A tyrosine on a helix of the target, an Lrp/AsnC family transcriptional regulator from Acidobacteriota, is the most distinctive residue of the site considered here. It belongs to a largely hydrophobic patch beside an exposed β-strand edge, against which a 70-residue minibinder is modelled. All structures and effects on binding are computed predictions, presumably reasonable, and none has been measured.

Target sequence: MRLDDTDRAILGALQQDARLPLAEVARRTSLSLATVHRRLQRLQRWGVVRGFWVALDPVKVGLAITAFVRLRLRYKENMERDYALVAQMPEVEEIHVVAGDYDLLVKLRGRDNAHVLELVQRIYGIMGFLRSNTEICLASPLERLTDVRTVPG

Starting binder sequence: MKLEIEVIEGEEIAEAVVNLPEDLSEKDITSFAKHVAKNYPDFDEMRVLVLRLDGSIEKINYQKGDKISN

Here is the predicted structure of the unmutated complex.
Amino acid sequence: MRLDDTDRAILGALQQDARLPLAEVARRTSLSLATVHRRLQRLQRWGVVRGFWVALDPVKVGLAITAFVRLRLRYKENMERDYALVAQMPEVEEIHVVAGDYDLLVKLRGRDNAHVLELVQRIYGIMGFLRSNTEICLASPLERLTDVRTVPG
Amino acid sequence: MKLEIEVIEGEEIAEAVVNLPEDLSEKDITSFAKHVAKNYPDFDEMRVLVLRLDGSIEKINYQKGDKISN
């Protein structure tokens, strides 16, 4: 199933402000309230809209450091169990299974460099590795979620 | 700084690298090395290379059975 122009208009309005009353979404998109409600329910049921949450600025809440940990695993047969355990760490925001010389790419947030190293040490306590590379971000000029304007169709 | 740790266990070589915009204390470096060593409890040799921001280089080598301490 593909997004049509109506779906895109509704998602566009909500991506500018997810707290808009649905009546305001309807006004902005020139749709009836009933149509907006029905389409949004369908997008949620389809799983295109995964949910709503509050976006925080990590720096302003004291999580000043973003880091990426790459791991080439010693025991790949345990990969899914191991990254499920790493996923339980609330400081870990992303885990990706990647192609190339590494198996996993892990994004995490810490208060400072020492805290980041503590988090990496916890990951090492969960996963055996042959190679690991930790990179501290000097800056994160852009972080954003998938924008409906980039969706084909 | 760059902290590079190489662990040799039999024919296997493992590597952990950390690049940071600041120097770590000796205590933090030692703690990190201990955690790498826990992944390889039977290691034959562990080599720690520290490249500090001022360009100074420290090399620390641990053999099997060595105590990893500050």

In the starting complex, the binder's second strand extends the target's sheet, with E15, V17 and N19 forming backbone hydrogen bonds to target L130, S132 and T134. The binder's helix places F32, H35, V36 and N39 over the patch around the tyrosine, Y124, and binder E9 and E12 form salt bridges with target R74. Each trial mutates the parent sequence, meaning the best binder so far, and is judged against it.

Trial 1 introduces N19->V, and the prediction is that it greatly weakens binding. In the parent, this strand residue pairs with the backbone of target T134, whereas the variant cannot be placed reliably on the target. Valine generally suits strands and offers the same backbone groups, so that contact does not explain the loss.

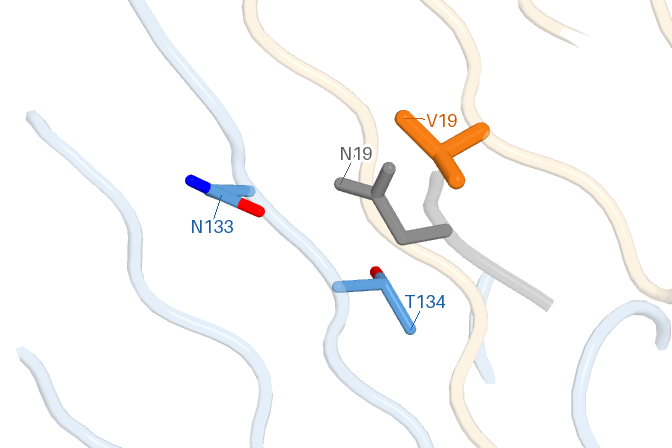
N19->V near target N133 and T134, with the variant laid onto the parent's pose, the old side chain in gray, the new one in orange and target residues in blue. Here and below, any dashes link polar atoms that lie close in one sampled model; the description keeps to bonds found in a majority of the models.

Following A14->M in trial 2, the binder is expected to bind about as tightly as the parent sequence. On the second strand, alanine touches target L130, and methionine also reaches R74 and F129. Among other shifts, binder V36 loses contact with target Y124 and F129, so gains and losses may cancel. The mutation is not retained.

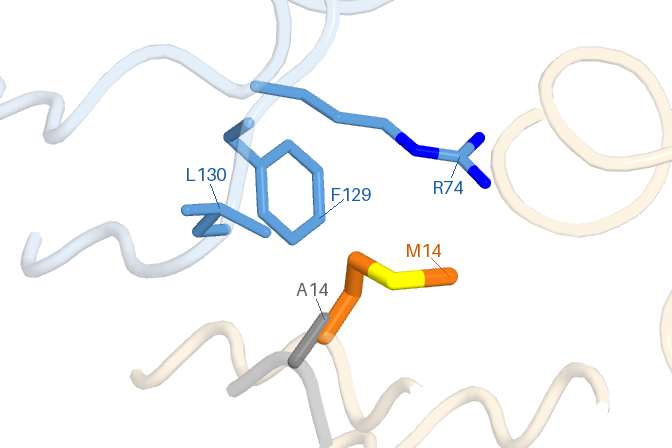
A14->M beside target R74, F129 and L130.

In trial 3, L24->K makes for a much worse predicted binder. The loop leucine rests against target L117, while lysine lies against A114 instead, and several other contacts rearrange. A charged side chain is probably a poor substitute for leucine at this hydrophobic spot.

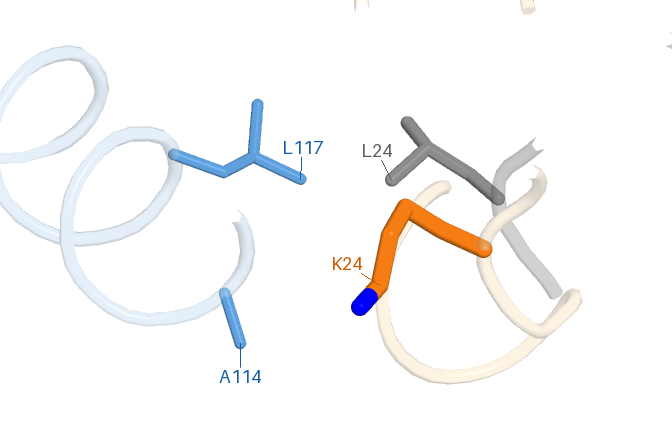
L24->K with target A114 and L117.

Trial 4 tests P21->W, which is predicted to weaken binding. The loop proline contacts target I136 and L138; tryptophan keeps I136 but exchanges L138 for I65. The compact proline ring may fit this surface better, or may help hold the loop in shape.

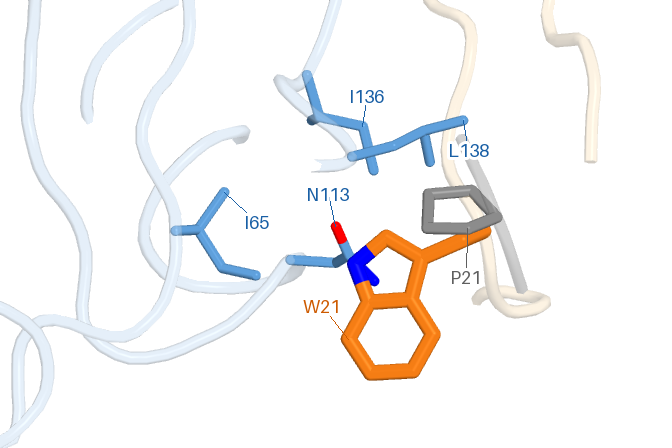
P21->W among target I65, N113, I136 and L138.

With A16->R, L20->K and N39->D in trial 5, the binder is expected to bind far less tightly. In the parent, strand residue A16 faces target Y124 and F129, L20 meets N113 and I136, and helix residue N39 hydrogen-bonds to the backbone of Y124. No dependable complex emerges for the variant. Burying new charges is a plausible cause, although the mutations cannot be judged separately.

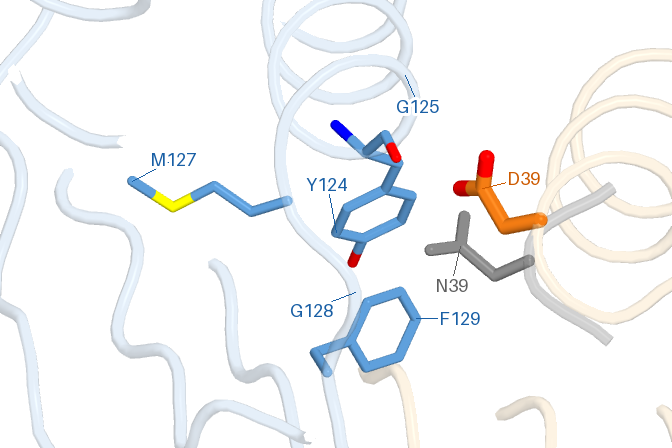
N39->D, with the variant laid onto the parent's pose, near target Y124, G128 and F129.

Trial 6 combines E15->Q, E22->I and F32->E, giving a worse binder in the prediction. Q15 keeps the strand pairing but loses the salt bridge to target R131, and I22 touches target N113 without the former hydrogen bond. E32 hydrogen-bonds to target Q121, replacing a ring that covered L117, V120, Q121 and Y124. Any of these losses could contribute.

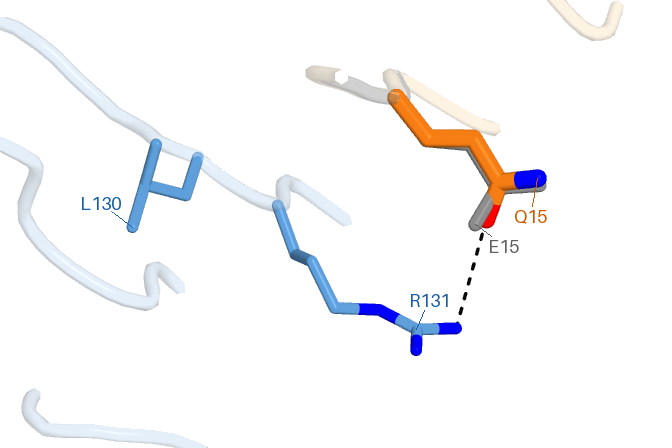
E15->Q beside target L130 and R131.

For E15->D in trial 7, the prediction is weaker binding. Aspartate preserves both the backbone bonds to target L130 and S132 and the salt bridge to R131, although binder P21 loses contact with target L138. The shorter side chain might make a less favorable salt bridge, but the contacts give no clear explanation.

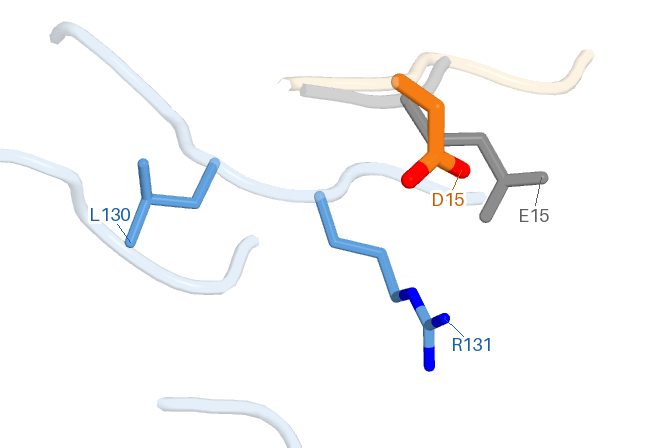
E15->D beside target L130 and R131.

After E15->N, H35->L and N39->H in trial 8, the binder is predicted to hold the target much less tightly. The parent residues supply a salt bridge to target R131, packing against Q121 and a hydrogen bond to the Y124 backbone, respectively. The variant has no trustworthy binding arrangement, leaving open which change matters most.

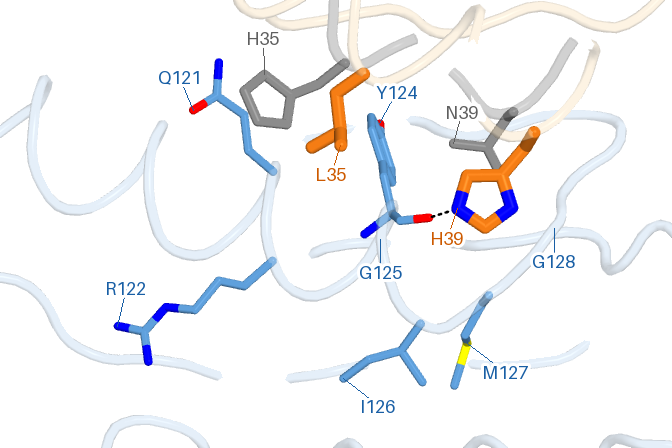
N39->H and H35->L near target Q121, Y124, G125 and G128.

In trial 9, E22->S yields a poorer predicted binder. Serine still hydrogen-bonds to target N113 from the loop, but no longer packs against it, while binder P21 moves into contact with N113. The longer glutamate may therefore offer useful surface contact as well as a polar tip.

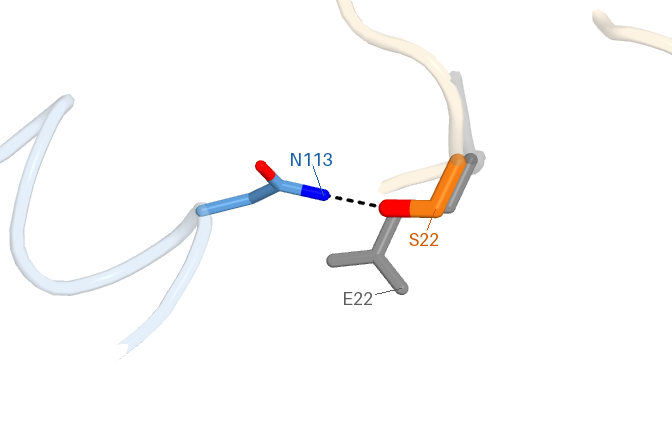
E22->S next to target N113.

Trial 10 introduces H35->S, and the prediction is that it strengthens binding. Both side chains sit on the helix against target Q121, so the contacts do not account for the gain. One possibility is that a small residue lets the helix settle more comfortably. S35 is carried into the new parent sequence.

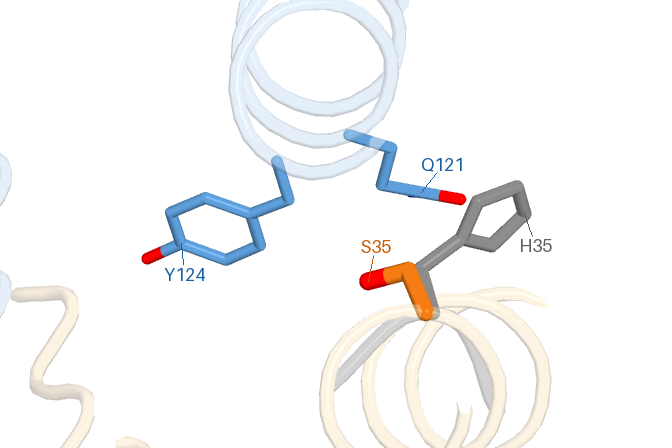
H35->S with target Q121 and Y124.

Following A14->G, F32->Y and Y40->F in trial 11, the binder is expected to bind more tightly. G14 only grazes target L130, which loop residue F40 now contacts along with R74 and F129, having given up the tyrosine's hydrogen bond to the F129 backbone. Y32 stays against target L117 and Y124, loses Q121 and adds a hydrogen bond to Y124. Elsewhere, binder N39 gains a bond to the F129 backbone, and binder E12 loses its salt bridge to R74.

The mutations may complement one another, with F40 covering surface that A14 vacates, but none can be credited alone. All three join S35 in the parent sequence.

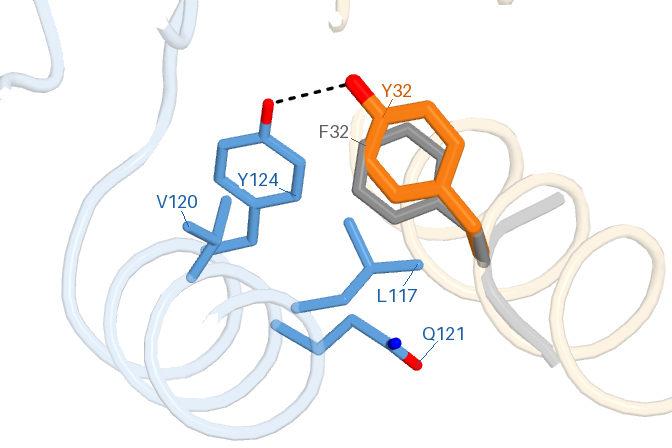
F32->Y among target L117, V120, Q121 and Y124.

In trial 12, E12->D, A16->L and S35->E make for a far worse predicted binder. In the parent, E12 scarcely reaches target L130, A16 lies against F129 and S35 meets Q121; the variant's position on the target is uncertain. Leucine may overfill the space at position 16, which would agree with the arginine variant, though neither is tested alone.

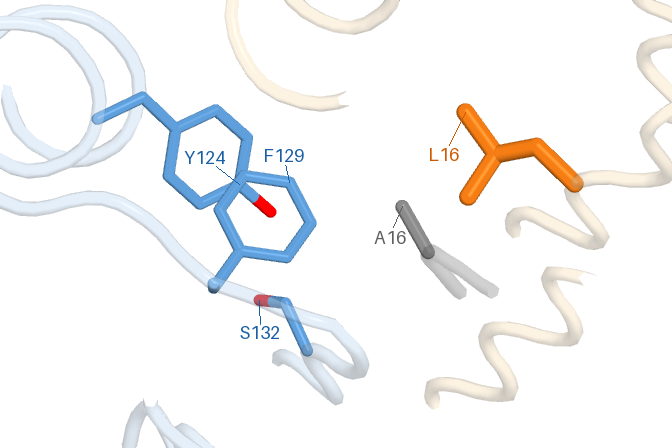
A16->L, with the variant laid onto the parent's pose, near target Y124, F129 and S132.

Trial 13 tests E12->I, which is predicted to leave binding essentially unchanged. The marginal contact with target L130 gives way to no persistent contact, suggesting that this strand position is now peripheral. Binder E9 also loses its salt bridge to target R74 without evident net cost. The parent sequence stands.

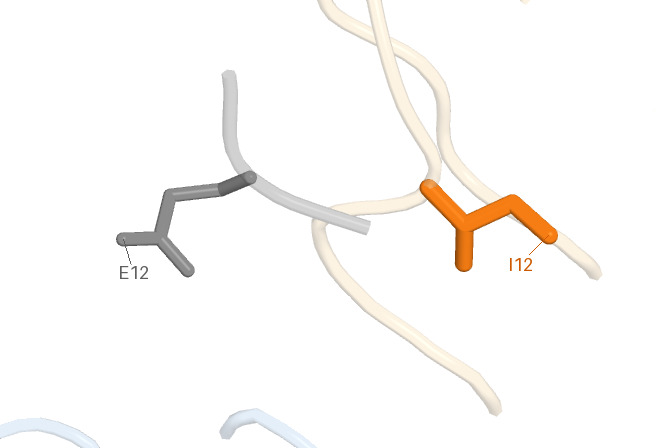
E12->I, with the parent binder laid onto the new pose and no target residue close enough to draw.

With E15->Y, V17->N and N39->V in trial 14, the binder is expected to match the parent's affinity closely. Strand pairing persists, Y15 leans on target R131, and N17 hydrogen-bonds to target N133. V39 trades the asparagine's bonds to the target backbone for packing against Y124, G128 and F129, while binder E12 regains its salt bridge to R74. These exchanges appear to balance, and none is kept.

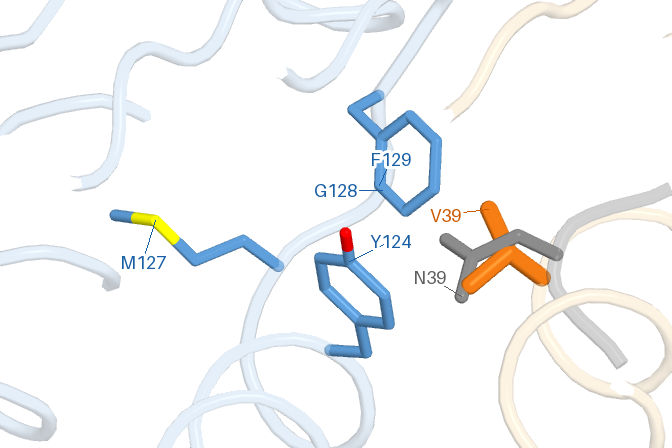
N39->V beside target Y124, M127, G128 and F129.

Trial 15 combines G14->E, E15->L and E22->F, producing a much poorer binder in the prediction. E14 forms a salt bridge with target R74, L15 leaves its strand partners for a backbone bond to R74, and F22 spreads across target N113, L117 and I136 without the former hydrogen bond. The binder shifts, so that its V17 pairs with target L130 and loses T134. The altered strand register probably outweighs the new contacts.

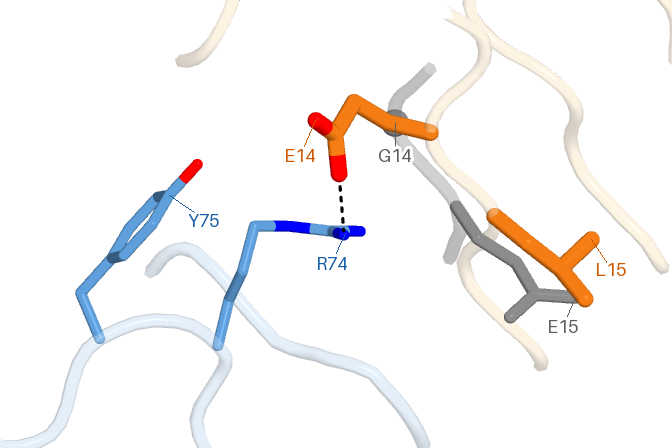
E15->L and G14->E near target R74 and Y75, with the parent binder laid onto the new pose.

For V18->I, D28->F and S35->E in trial 16, the prediction is weaker binding. Strand residue I18 retains target L117 and T134, and helix residue F28 packs against A114 and L117, which aspartate only brushed. E35 reaches beyond target Q121 to Y124 and the backbone of G125. The added contacts do not explain the decline, although crowding is conceivable.

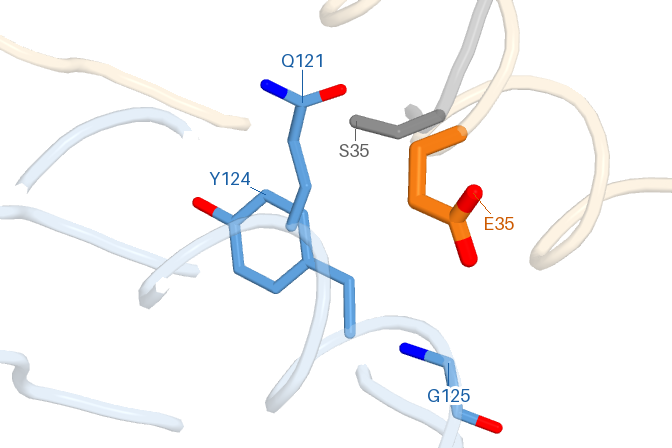
S35->E with target Q121, Y124 and G125.

After V17->E in trial 17, the binder is predicted to bind about as tightly as before. Its backbone bonds to target S132 and T134 remain, suggesting that this position works mainly through the main chain. The parent sequence keeps valine.

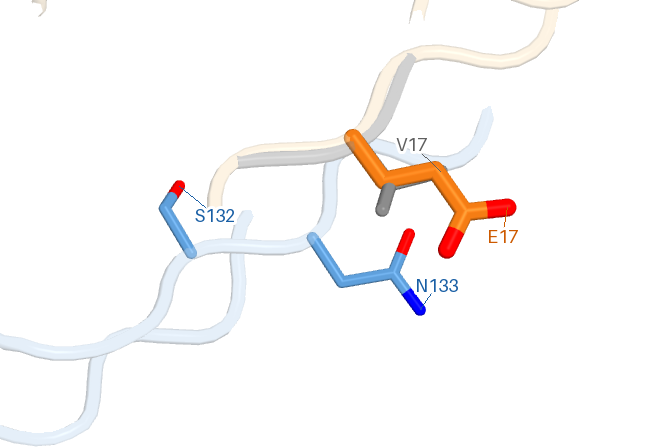
V17->E beside target S132 and N133.

In trial 18, S35->Y makes for a worse predicted binder. Tyrosine contacts target Q121 just as serine does, so no lost partner accounts for the result. Since histidine also fares worse than serine, bulk seems unwelcome at this helix position.

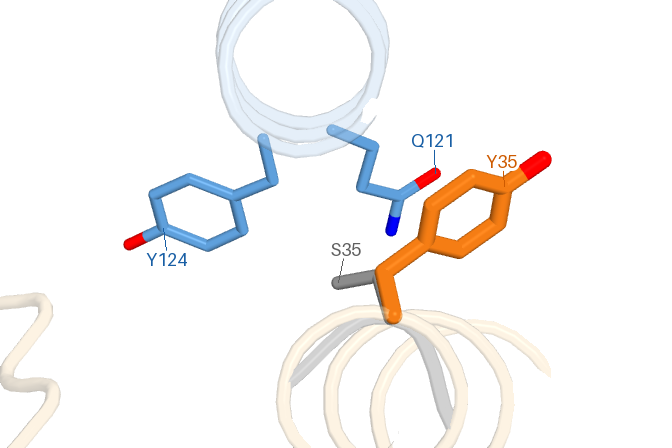
S35->Y with target Q121 and Y124.

Trial 19 introduces V36->L, which is expected to weaken binding. From the helix, valine contacts target Y124; leucine also reaches F129, but binder A16 loses its own contact with F129. The larger side chain may displace the strand's packing instead of reinforcing it.

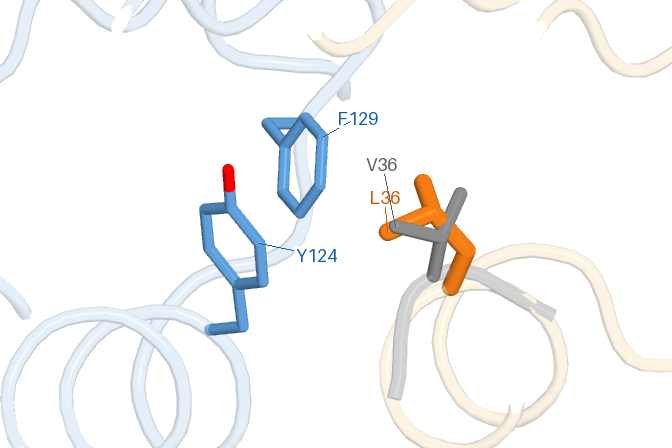
V36->L beside target Y124 and F129.

The best design overall is the one from trial 11, which carries A14->G, F32->Y, H35->S and Y40->F. It is predicted to bind far better than the starting design, and its interface is modelled with confidence.

Final binder sequence: MKLEIEVIEGEEIGEAVVNLPEDLSEKDITSYAKSVAKNFPDFDEMRVLVLRLDGSIEKINYQKGDKISN

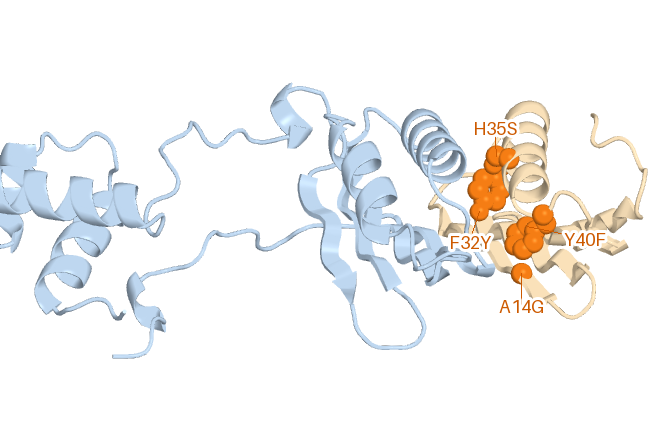
The whole final complex, with the target in pale blue, the binder in pale orange and side chains that differ from the start as orange spheres.

Against this target, the predictions favor a strand paired in register with target L130, S132 and T134 through binder positions 15, 17 and 19. Position 17 tolerates polar or acidic side chains, but backbone pairing does not make every side chain interchangeable: glutamate is preferred to aspartate at 15, and asparagine strongly to valine at 19. Alongside, binder A16, V18 and L20 provide nonpolar packing, and the loop does best with proline at 21, glutamate at 22 and leucine at 24.

Around target Y124 and F129, the favored arrangement has aromatic residues at binder positions 32 and 40, a small serine at 35 and a compact valine at 36. Asparagine at 39 bonds to the target backbone, although valine is tolerated there in one combination. Y32, F40 and G14 are supported only as a set. The predictions argue against charges on the hydrophobic face, bulk at 21, 35, 36 and possibly 16, and extra contacts gained at the expense of the strand register.